Mutating a nanobody against a Kribbella metalloprotease

The target is a metalloprotease from Kribbella: MIVTVTRSGGFAGLTKHGELDTSDQPDTDRLEDAVRALGAKDLGSGRPQPDRYVYRLVVRDAHDADATQHTVAEQDVDATTAWLLDRILS

The starting binder is this nanobody, numbered sequentially rather than by an antibody scheme: DVQLVESGGGLVQPGGSLRLSCAASGFTFSDYFMGWFRQAPGKEREFIGAIGWSGGYTYYAVSEKGRFTISRDNSKNTLYLQMNSLRPEDTAVYYCAAAKYAIPLSSPEAYDYWGQGTLVTVSS

Structure prediction before any mutation:
Amino acid sequence: MIVTVTRSGGFAGLTKHGELDTSDQPDTDRLEDAVRALGAKDLGSGRPQPDRYVYRLVVRDAHDADATQHTVAEQDVDATTAWLLDRILS
Amino acid sequence: DVQLVESGGGLVQPGGSLRLSCAASGFTFSDYFMGWFRQAPGKEREFIGAIGWSGGYTYYAVSEKGRFTISRDNSKNTLYLQMNSLRPEDTAVYYCAAAKYAIPLSSPEAYDYWGQGTLVTVSS
């Protein structure tokens, strides 16, 4: 899987970007499990609180396939999602 | 023996900048979520922000308004706090803390280990 993350919002409105190819990682299975869990969760409305971040994750299994998108506001980030974001944005 | 040791505190003029360091030992630093807190005289300990295991995920108290930046260097077992545009109300003892589990990030009760603190005084 190729996963891209954009963090936007916050006080200054600056963006941060990250990308990770799960197949290039030593912990591919853990990463892919965390990505699949995004589709099974209630990620909330995707609307951030004032001065808080919002995260958009784009997941591609194949070069030519339609991407799956997830939007999660900072207040709705759980521990597993925080771990995944941390890995992609590091 | 787990230790967290803050350094870099001191006297700084309003509008100035200061970088705090937190040196960690006695545990696997990269397995821990790290946080910064501060405590002014007569006040409760206040959350500043936290940073994830690899340094990619950061979470800040809204009150900081983008003046502070948290970073970490896992190869040096060190956490940093860059403070800019310092104000007299930033005068406090600054503490680093480590948590095995990341939630809740802003609650002191979530953190397993604490440093001794470093004093920052902002005064003309």

All structures and binding changes here are computed predictions, not laboratory measurements.

If this binder is mutated from Y to P at position 57 and I to N at position 103, it is predicted to bind far less strongly. Binder Y57, in CDR2, rests against target Y55, V77, A82, L85 and D86, with a backbone hydrogen bond to D86, while I103, in CDR3, touches target A79. The variant cannot be placed reliably on the target. Both mutations remove hydrophobic surface, and proline also lacks a backbone NH, so either could be responsible. The starting sequence remains the working design.

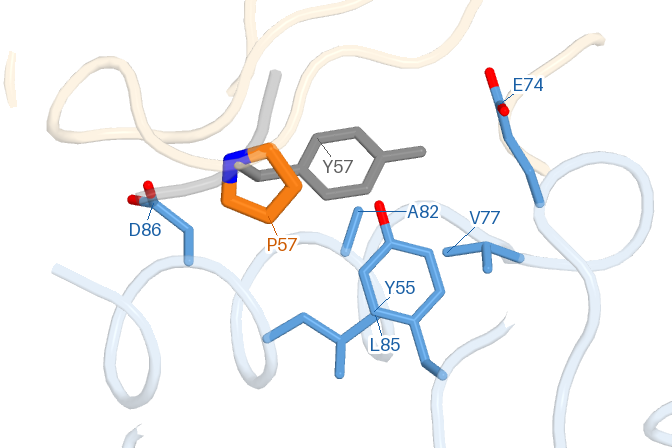
Y to P at position 57 is shown with target Y55, V77, L85 and D86, with the old side chain gray, the new one orange and target residues blue. Only one of the repeated predictions is pictured each time, with dashes for its possible hydrogen bonds; the discussion ignores those that don't recur across predictions.

In this binder, T to W at position 58 sharply reduces predicted binding. Binder T58, in CDR2, only grazes target R7, Y55 and E74, yet with tryptophan no dependable complex emerges. The large ring may be hard to accommodate beside binder Y57.

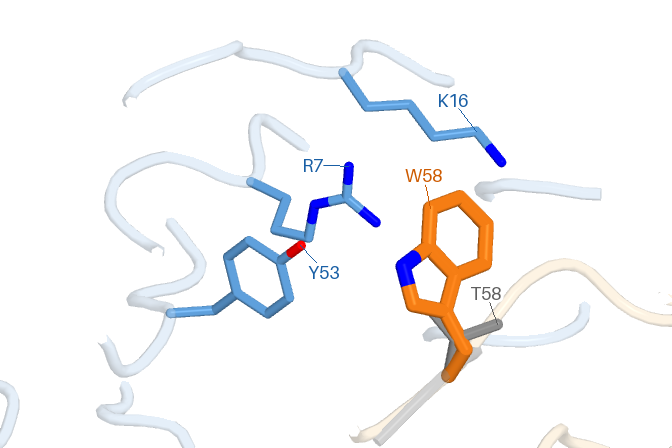
T to W at position 58 is shown with target R7, K16 and Y53.

The variant with W to K at position 53 and Y to K at position 57 shows much poorer predicted binding. Binder W53, in CDR2, lies against target W83 and D86, and Y57 covers a largely nonpolar patch. With lysines, the binding geometry is uncertain. Positive charge near target D86 apparently cannot replace what the rings provide.

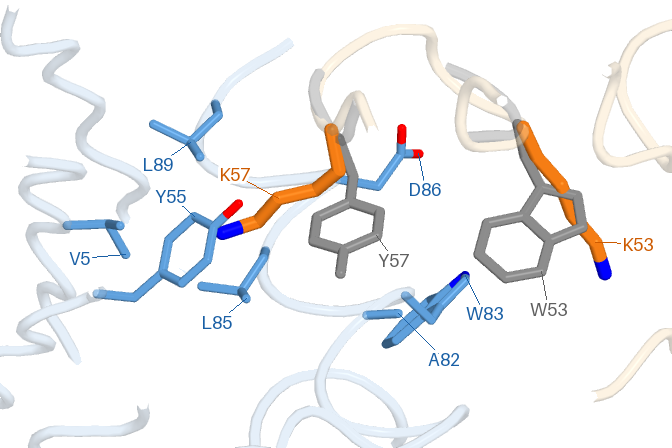
W to K at position 53 and Y to K at position 57 are overlaid on the earlier pose, with target Y55, W83 and D86.

Here's the takeaway for G to H at position 52 and G to D at position 55: predicted binding deteriorates greatly. In CDR2, G52 brushes target D86 and G55 makes a backbone hydrogen bond to it. The variant has no trustworthy placement, but added side chains may crowd this loop, and aspartate could repel target D86.

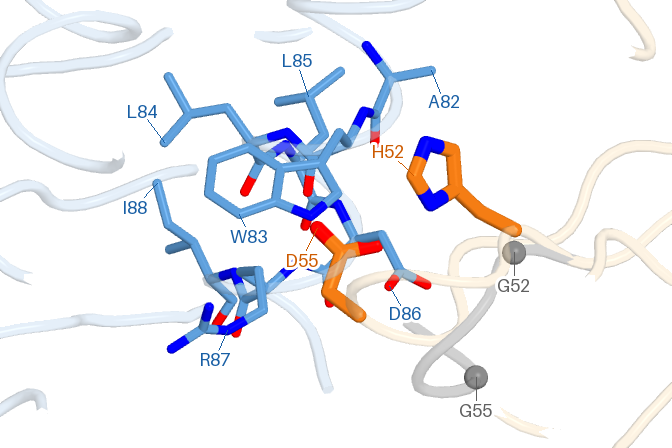
G to H at position 52 and G to D at position 55 are overlaid on the earlier pose, with target W83, D86 and R87.

If this binder is mutated from W to H at position 53 and T to H at position 58, it is expected to bind much less strongly. The first mutation shrinks the ring lying on target W83, and the second adds bulk near target R7. No convincing complex is modelled, so their effects remain unresolved.

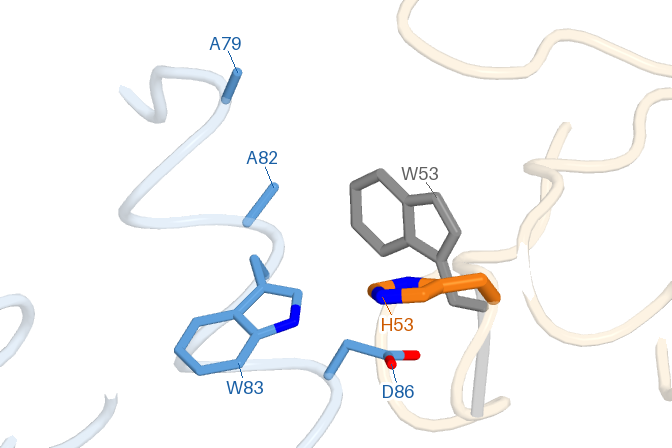
W to H at position 53 is overlaid on the earlier pose, with target W83 and D86.

In this binder, Y to W at position 57 greatly reduces predicted binding. Tyrosine fits the patch around target Y55, V77 and L85, whereas the tryptophan variant finds no reliable fit. This single mutation suggests that being aromatic is not enough here, and that ring size and shape matter.

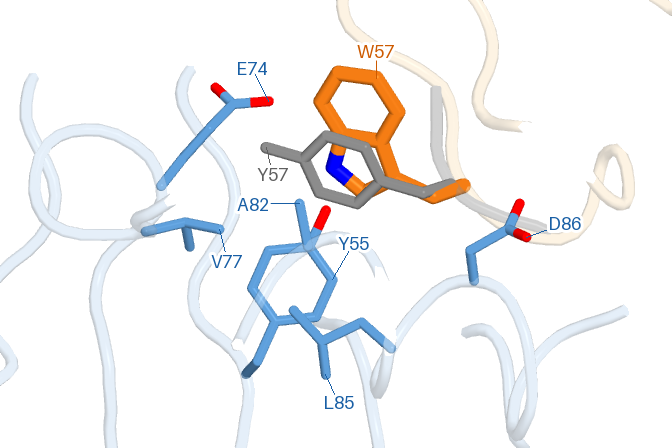
Y to W at position 57 is overlaid on the earlier pose, with target Y55, V77, A82 and L85.

The variant with W to S at position 53 and S to L at position 54 shows better predicted binding. Binder position 53 gives up packing against target W83 and gains the kind of hydrogen bonding to D86 that binder S54 had. L54 keeps its backbone bond to target D86 and reaches R87 and S90, while binder F33, in CDR1, now meets target A82. The loop seems better served with its small residue at 53 and its hydrophobic one at 54, though neither mutation is tested alone. This becomes the working design.

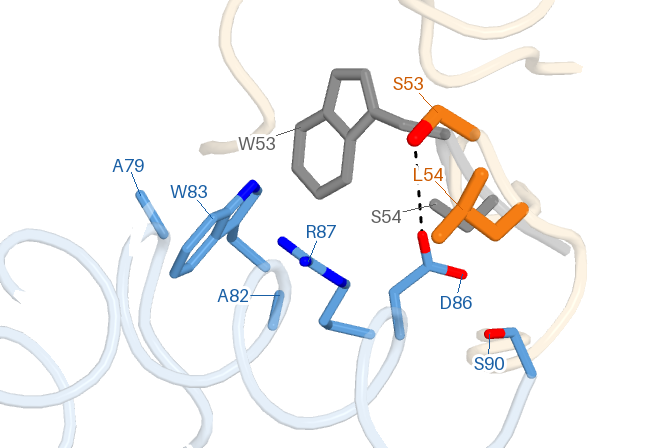
W to S at position 53 and S to L at position 54 are shown with target W83, D86, R87 and S90.

Here's the takeaway for Y to D at position 59: predicted binding deteriorates sharply. In the working design, this CDR2 tyrosine leans on target E74. Aspartate forms a salt bridge with target R52 but puts its negative charge near E74, and binder Y60 loses its backbone hydrogen bond to target R52. Those costs probably outweigh the new bridge.

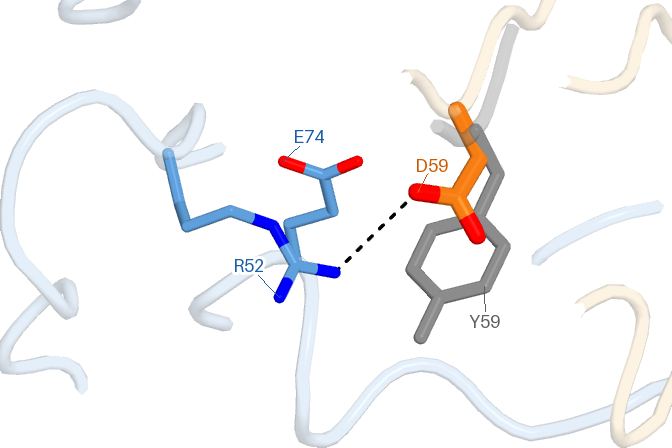
Y to D at position 59 is shown with target R52 and E74.

If the working design is mutated from S to H at position 53 and T to W at position 58, it is predicted to bind far less strongly. Binder H53 keeps the hydrogen bonds to target D86 and adds contact with W83, while binder W58 presses against target R7, which threonine only skimmed. However, binder G56 loses its backbone hydrogen bond to target K16, suggesting that the extra bulk shifts the loop.

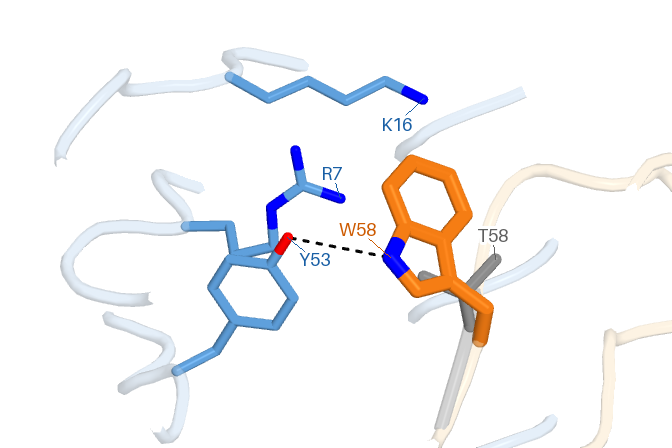
T to W at position 58 is shown with target R7, K16 and Y53.

In the working design, G to R at position 52 with T to S at position 58 greatly reduces predicted binding. Both original residues touch the target only lightly, and the variant's placement is unreliable. Arginine may not fit where glycine approaches target D86, although the serine could also contribute.

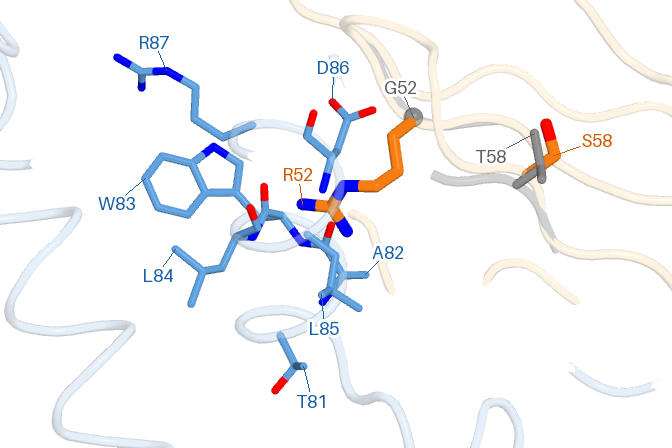
G to R at position 52 and T to S at position 58 are overlaid on the earlier pose, with target A82, W83 and D86.

The variant with T to W at position 58 and I to Y at position 103 shows poorer predicted binding. Binder W58 turns glancing contacts into packing against target R7 and a hydrogen bond to target Y53. Binder Y103 lies on target D78 and A79, as isoleucine does in the working design. These contacts do not explain the decline.

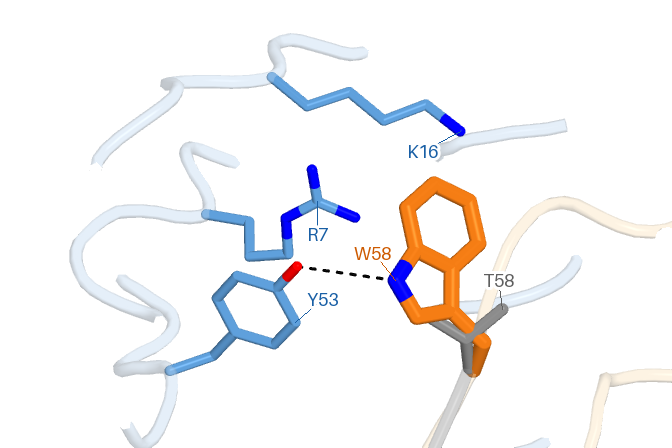
T to W at position 58 is shown beside target R7, K16 and Y53.

Here's the takeaway for Y to W at position 59: predicted binding falls steeply. Both rings rest against target E74, so the contacts offer no clear cause. As at binder position 57, tryptophan is a poor stand-in for tyrosine.

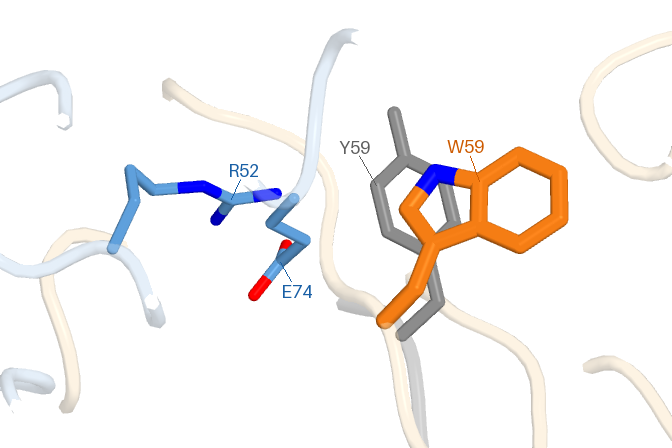
Y to W at position 59 is shown with target R52 and E74.

If the working design is mutated from F to S at position 33 and L to S at position 54, it is expected to bind much less strongly. Binder F33 covers target A82, and L54 lies along target R87 and S90. The variant yields no credible complex, plausibly because small polar serines cannot supply that packing.

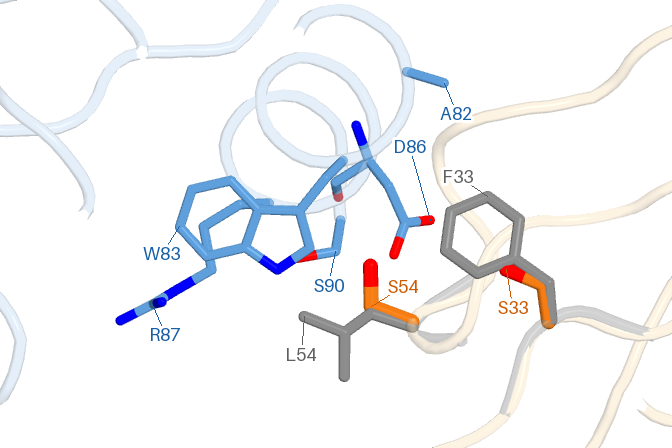
F to S at position 33 and L to S at position 54 are overlaid on the earlier pose, with target A82, R87 and S90.

In the working design, L to F at position 54 boosts predicted binding. Phenylalanine retains the backbone hydrogen bond to target D86 and the contact with R87, and trades target S90 for packing against W83 and D86. Its flat ring likely suits this tryptophan-bearing helix face better than leucine does. The mutation is carried forward.

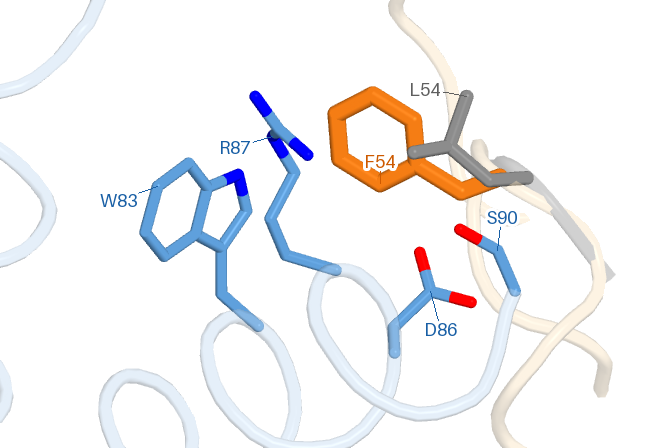
L to F at position 54 is shown with target W83, D86, R87 and S90.

The variant with S to P at position 53 and I to M at position 103 shows better predicted binding. Binder P53 gives up serine's hydrogen bonds and only brushes target D86, and binder A102 loses contact with target A79. M103 spans target D78 and A79, where isoleucine in the working design reaches only A79. Proline may stiffen CDR2 in a useful shape, or flexible methionine may fit better, but their contributions cannot be separated. Both join the working design.

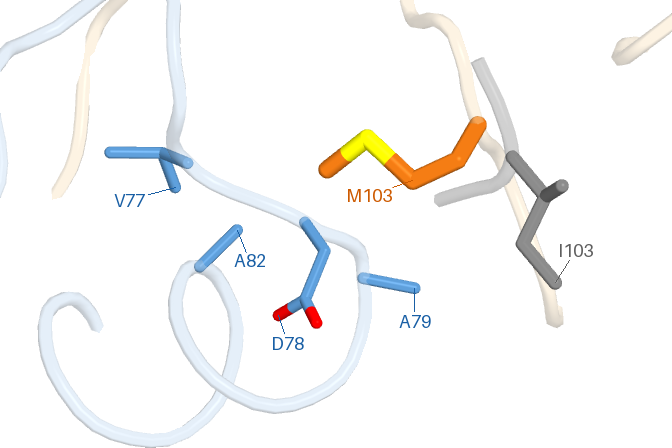
I to M at position 103 is shown with target V77, D78, A79 and A82.

Here's the takeaway for F to N at position 54 and Y to K at position 57: predicted binding deteriorates greatly. Together the two rings cover target Y55, V77 and much of the helix from A82 to R87. Their polar replacements leave no dependable binding geometry, probably because that hydrophobic cover is gone. Neither mutation is kept.

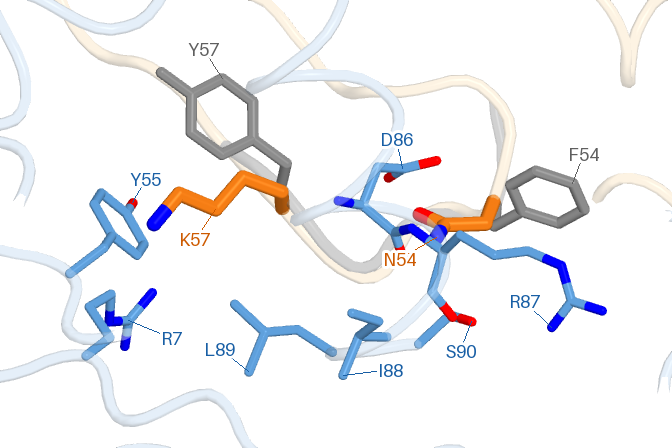
F to N at position 54 and Y to K at position 57 are overlaid on the earlier pose, with target Y55, D86 and R87.

The best design of the series carries W to P at position 53, S to F at position 54 and I to M at position 103, and is predicted to bind far better than the start. Its sequence is: DVQLVESGGGLVQPGGSLRLSCAASGFTFSDYFMGWFRQAPGKEREFIGAIGPFGGYTYYAVSEKGRFTISRDNSKNTLYLQMNSLRPEDTAVYYCAAAKYAMPLSSPEAYDYWGQGTLVTVSS

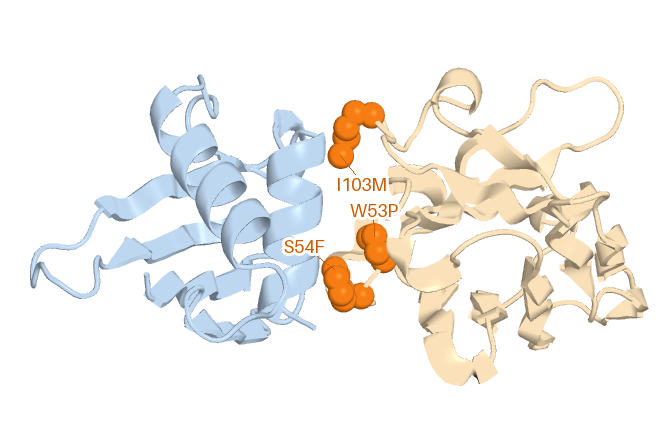
The whole final complex is shown with the target pale blue, the binder pale orange and side chains that differ from the start as orange spheres.

Against this target, the predictions favor an interface carried by CDR2. Binder F54, G55, G56 and Y57 make backbone hydrogen bonds to target D86, supported by bonds from binder G56 to target K16 and from framework Y60 to target R52. The preferred side chains are phenylalanine at 54 against target W83 and R87, tyrosine at 57 on the largely nonpolar patch, and tyrosine at 59 against target R52 and E74. Binder F33 covers target A82 and W83, and methionine at 103 covers target D78 and A79, favored in combination with a compact proline at 53.

The predictions disfavor tryptophan at binder positions 57, 58 and 59, and negative charge at 59. Paired mutations suggest, less firmly, keeping glycine at 52 and 55 and avoiding small polar or charged replacements for the rings at 33, 54 and 57. Preserving the loop's fit around target D86 appears to matter more than simply adding contacts.